Researcher: The binder covers a helical face and nearby loops of a DUF86 domain-containing protein from Sphingobacteriaceae.

The target sequence is MSDDIENLPVYQKAKEILILAKHICESLKEDGQKEHIEHQILSNAMIISAKIAGAVGCDLYSLKMENLVKIKFAVREMFEGILFARLIKINPNDYVQLMRTAIEEFRLEYVKWIRTFSQADDLKDDWAIRYVIDKTDDFDVKMVSNDDRIPNPDDPDSRWFDWDDEDL

The starting design, a 74-residue minibinder, is MKTVEELREIVEEKFPEFIEVLGEDTVDALLSILAKDPKAFKLHSKKAIAKVKDKDLRKELAKMAKNIARELKK

Predicted starting complex, target first:
Amino acid sequence: MSDDIENLPVYQKAKEILILAKHICESLKEDGQKEHIEHQILSNAMIISAKIAGAVGCDLYSLKMENLVKIKFAVREMFEGILFARLIKINPNDYVQLMRTAIEEFRLEYVKWIRTFSQADDLKDDWAIRYVIDKTDDFDVKMVSNDDRIPNPDDPDSRWFDWDDEDL
Amino acid sequence: MKTVEELREIVEEKFPEFIEVLGEDTVDALLSILAKDPKAFKLHSKKAIAKVKDKDLRKELAKMAKNIARELKK
Repeated sequence: MSDDIENLPVYQKAKEILILAKHICESLKEDGQKEHIEHQILSNAMIISAKIAGAVGCDLYSLKMENLVKIKFAVREMFEGILFARLIKINPNDYVQLMRTAIEEFRLEYVKWIRTFSQADDLKDDWAIRYVIDKTDDFDVKMVSNDDRIPNPDDPDSRWFDWDDEDL
Repeated sequence: MKTVEELREIVEEKFPEFIEVLGEDTVDALLSILAKDPKAFKLHSKKAIAKVKDKDLRKELAKMAKNIARELKK
């Protein structure tokens, strides 16, 4: 169960981000910088999923944390590519809000996920870097505020969006 | 199959509340997705609608999203 990455919520959210990133890239207008921007968006969107798999496959806390940090950088770099496409006006539509929402859902699952990691099997890093996960509730306050009461897809009340693509 | 422009006109005429609540930029992005990938439209519409605080309004917006997706093939 915990080893089946396809059932891991953070991985599912990463896949949703990748799908949106692909649509954004497909929409871009021709421009001398298009291929560079597409690469920045898509390669980083794929890195998110790859590094989740890397962290799941590591037993050592320090190695897990290296993958986690790379995920954060990949999310930021992907989003910067989307913002740059907008800045130079090669995006026909503004996808920023849709991607912000997808990233926030990913971040919520990421925080829940990394709090399950144990330092018990850790080794000292030869490069003198130490990683700490802040397990206080401070990071969750903004996400779980009453203003952000977004229905969980697994919540029974998520039936408000109960329709099949085939029924269309 | 309808174009994004045709879908936008239909939404303005039949489902103006969808734009009013979710915002023009969000709806334009969603319609561009719908034209290419109705399954992704369903997913990202759900995410956008989930941010709406009013439970009954979320249900109405979800119903509008379903009807908008059905207009693609008319």

How are its variants judged?

Modeller: Every verdict on binding comes from assessing the interface in a predicted structure, so both structures and outcomes are computed, not measured. Each variant is compared with the working design, the best one so far.

Researcher: What happens with D28→E/K51→M, in binder helices 3 and 4?

Modeller: The pair is predicted to bind much worse. Binder D28 only grazes target N93, while K51 hydrogen-bonds to target T101 and rests against T101 and I150. Methionine cannot donate that bond, but the variant has no reliable placement on the target, and neither mutation is isolated.

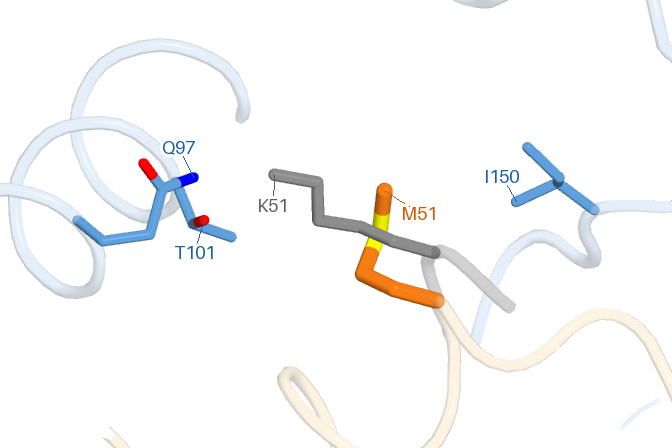
K51→M is shown with the old side chain gray, the new one orange, and target Q97, T101 and I150 blue. Each close-up shows one of several predicted models, with close polar atoms joined by dashes; the text goes by what most predictions agree on, which may be fewer bonds.

Researcher: And I49→F, in helix 4?

Modeller: It is strongly disfavored by the calculation. Binder I49 sits against the rings of target W160 and F161. Phenylalanine is also hydrophobic, but may be too bulky and rigid for that space. This is an inference, since the variant's position is uncertain.

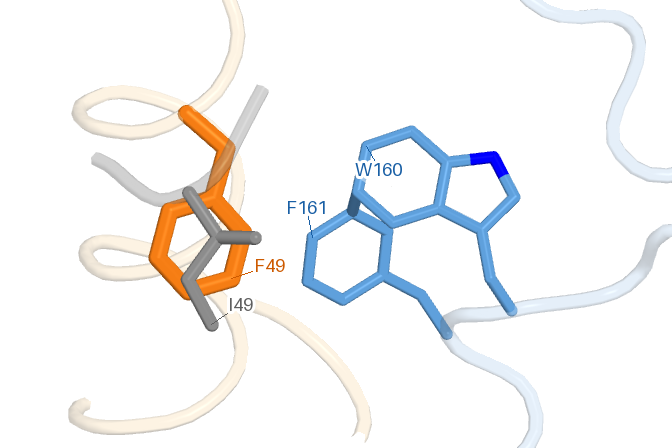
I49→F is shown with target W160 and F161.

Researcher: What about D28→E/K59→P, in helices 3 and 5?

Modeller: That is expected to hurt considerably. Binder K59 lies against target W160, and no dependable complex emerges after the change. Proline removes the long side chain and could disrupt helix 5, although D28→E may also contribute.

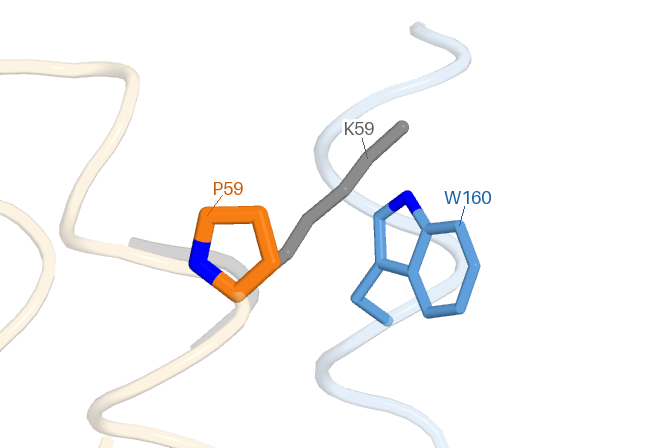
K59→P is shown with target W160.

Researcher: How does L43→K, in helix 4, fare?

Modeller: It underperforms badly in silico. Binder L43 leans on target E16, so lysine might seem a natural charge partner, but no trustworthy arrangement supports that pairing. Leucine's nonpolar bulk may matter more here.

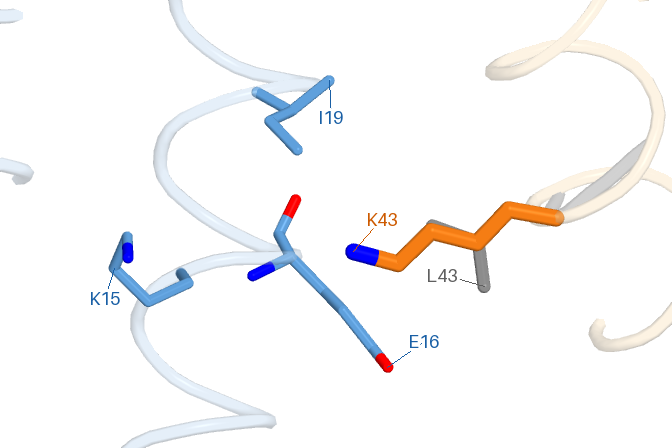
L43→K is overlaid on the earlier design's pose, beside target K15, E16 and I19.

Researcher: What does A29→L/K51→Y do, in helices 3 and 4?

Modeller: Predicted binding is far worse. Binder A29 fits against target Y95 and L98, where leucine may lack room, and tyrosine may not reproduce K51's bond to target T101. The new contacts are unresolved, so either mutation could be responsible.

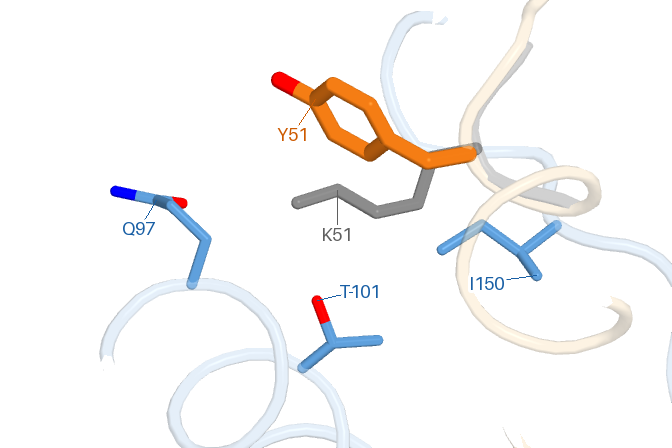
K51→Y is overlaid on the earlier design's pose, beside target Q97, T101 and I150.

Researcher: And K51→W alone?

Modeller: The calculation heavily disfavors it. A large ring replaces the flexible lysine that meets target T101 and I150, and the binder no longer docks convincingly. All three replacements at this position remove the charged amine, which may matter, but only this one is tested alone.

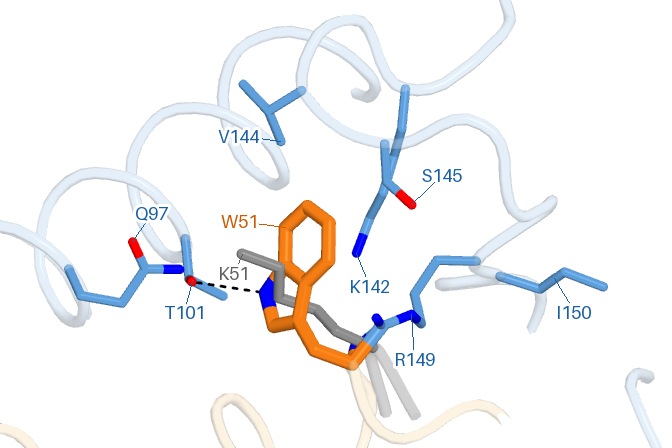
K51→W is shown with target residues including Q97, T101, R149 and I150.

Researcher: What about K36→N, at the end of helix 3?

Modeller: It is expected to hurt a great deal. Binder K36 only brushes target E26, yet the variant has no clear binding position. Lost charge attraction is possible, but the contacts do not explain so large an effect.

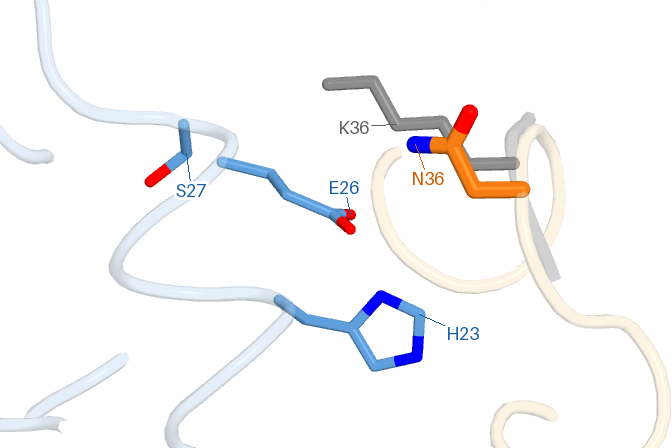
K36→N is shown with target H23, E26 and S27.

Researcher: How does S32→N/H44→Y, in helices 3 and 4, compare?

Modeller: It is predicted to bind far better and becomes the working design. Binder N32 keeps serine's hydrogen bond to target Y95. Where H44 touched target L20, Y44 also reaches L98 and A102 and hydrogen-bonds to the backbone of E16. Tyrosine plausibly suits this site by filling hydrophobic space and offering a hydroxyl, though its effect is not separated from that of N32. Meanwhile, binder K51 loses its bond and packing with target T101.

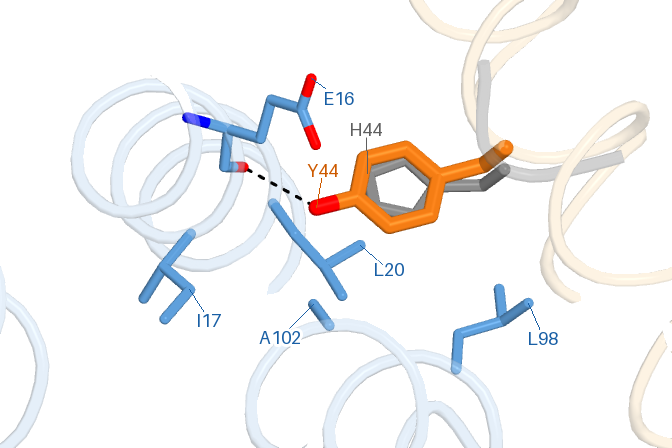
H44→Y is shown with target E16, I17, L20, L98 and A102.

Researcher: From there, what does K66→E do in helix 5?

Modeller: It underperforms by a wide margin in silico. In the working design, binder K66 lies against target W163 and forms a salt bridge with D167. Glutamate still touches W163, but loses the bridge and puts negative charge near target D162. Other contacts shift too, but a charge mismatch with this acidic loop is a likely cause.

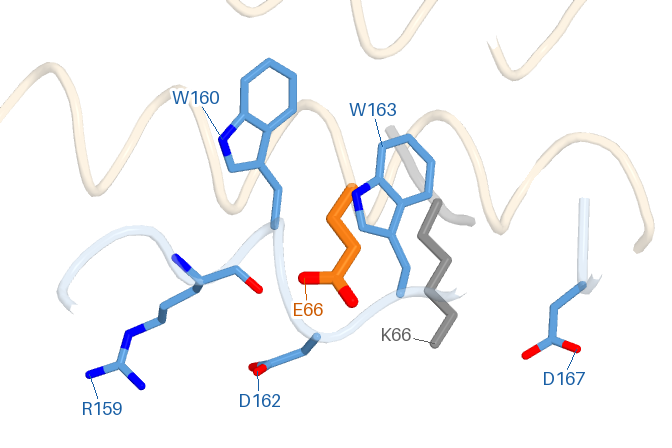
K66→E is shown with target R159, W160, D162, W163 and D167.

Researcher: And L43→M/A48→L, both in helix 4?

Modeller: This variant is sharply disfavored by the calculation. Binder L43 contacts target E16, and A48 scarcely reaches target L98. Both replacements are hydrophobic, yet neither can be placed reliably. Shape may matter, but the loss cannot be assigned to one position.

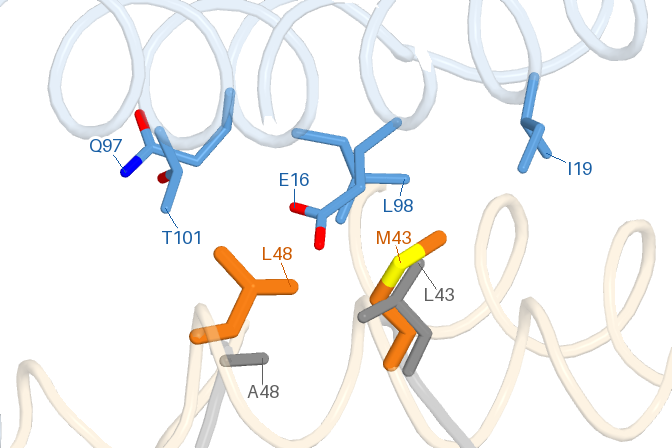
L43→M/A48→L is shown with target E16, I19, Q97, L98 and T101.

Researcher: What about K47→D, in the same helix?

Modeller: It is predicted to bind much worse. Although near target K13, binder K47 makes salt bridges with target E16 and E105. Aspartate would probably repel both, and the variant finds no convincing fit.

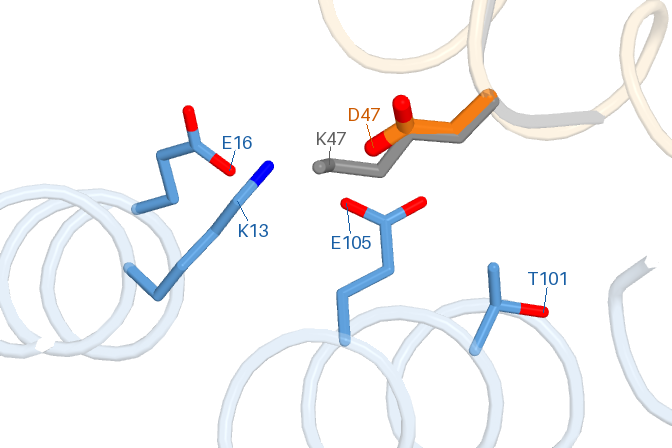
K47→D is overlaid on the earlier design's pose, beside target K13, E16, T101 and E105.

Researcher: How does A48→M fare?

Modeller: It outperforms the working design in silico and is carried forward with S32→N/H44→Y. Alanine hardly met target L98, whereas methionine settles against L98 and T101, suggesting that its flexible chain fills spare room. Binder K51 also regains its hydrogen bond to target T101, and binder N32 gains contact with target N93.

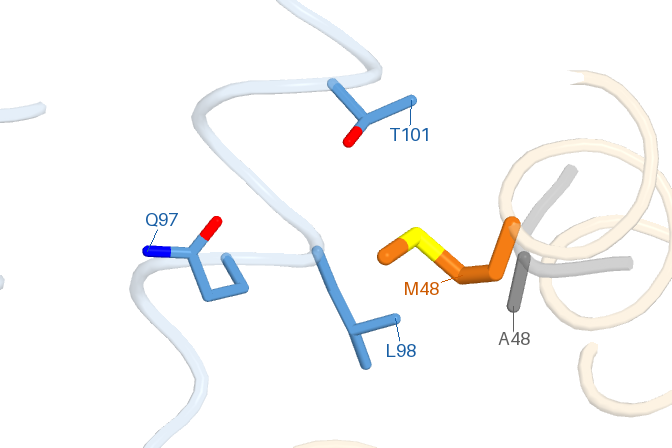
A48→M is shown with target Q97, L98 and T101.

Researcher: What happens with D37→S/A65→M, in a loop and helix 5?

Modeller: Together they are expected to hurt severely. Binder D37 hydrogen-bonds to target H23, while A65 lightly touches target F161 and W163. Serine may be too short for the bond, or methionine may crowd the rings. Without a dependable complex, the cause stays open.

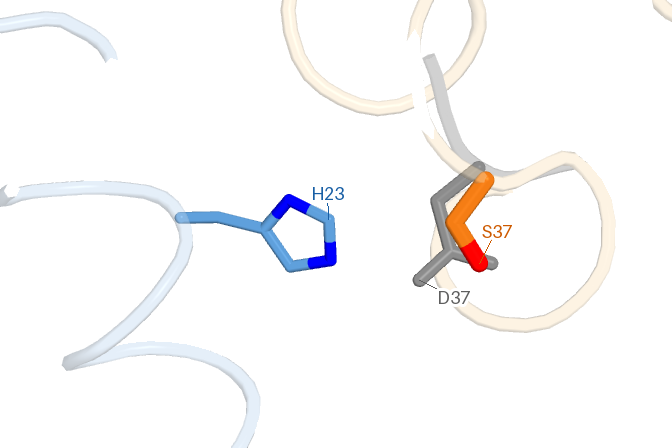
D37→S is shown with target H23.

Researcher: And K42→R/K55→G, in helices 4 and 5?

Modeller: Predicted binding is about the same, so the working design stays. Binder R42 preserves lysine's contacts with target F161 and W163, including the hydrogen bond to the W163 backbone. It gains contact with target D164 but gives up L168 and the salt bridge to D165, which suggests that bridge is dispensable. Binder position 55 has no lasting target contact either way.

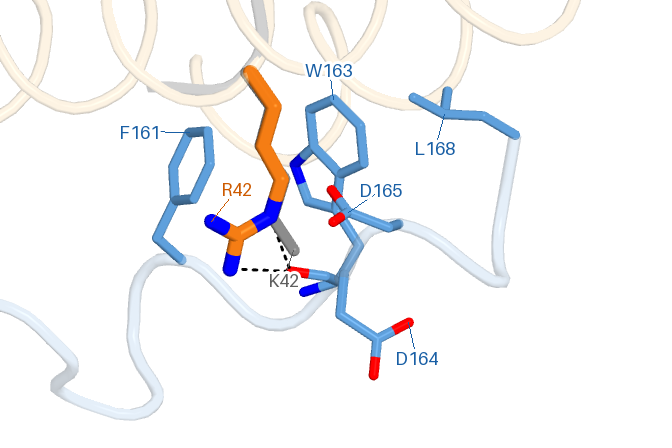
K42→R is shown with target F161, W163, D164, D165 and L168.

Researcher: What about K39→L, early in helix 4?

Modeller: It comes out roughly level in silico and is not kept. Like lysine, leucine rests on target D165, and it also reaches L168. The added hydrophobic contact may simply offset the loss of positive charge beside an acidic residue.

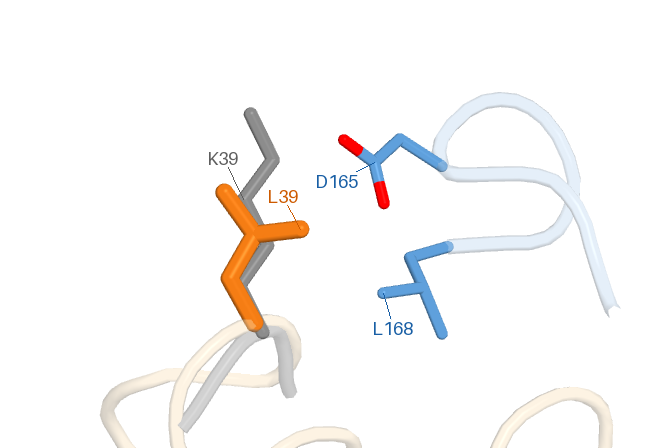
K39→L is shown with target D165 and L168.

Researcher: Which design is best overall?

Modeller: The one carrying S32→N/H44→Y/A48→M, which is predicted to bind far better than the start and has a confidently modelled interface.

Its sequence is MKTVEELREIVEEKFPEFIEVLGEDTVDALLNILAKDPKAFKLYSKKMIAKVKDKDLRKELAKMAKNIARELKK

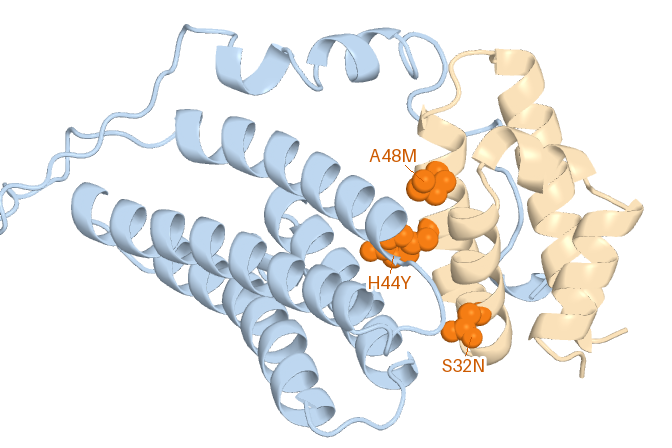
The whole final complex is shown with the target pale blue, the binder pale orange, and the side chains from S32→N/H44→Y/A48→M as orange spheres.

Researcher: So what does this target want from a binder?

Modeller: On the helical face, the predictions favor filling the hydrophobic patch around target L20, L98 and A102. That means tyrosine at binder position 44, supported only in combination with N32, and flexible methionine at 48. Around them, they favor keeping binder L43, positive K47 between target E16 and E105, and K51 near target T101. Binder K36 is also preferred, for unclear reasons. The case for small A29 and hydrogen-bonding D37 rests on paired mutations.

On the target's loop, W160, F161 and W163 are covered by binder I49, A62 and the long chains of lysines such as K42, K46 and K66. The predictions favor positive charge at 66, near target D167, and tolerate arginine at 42 and leucine at 39. They argue against acidic residues at 47 or 66, bulky rings at 49 or 51, lysine at 43 and, less certainly, proline within helix 5.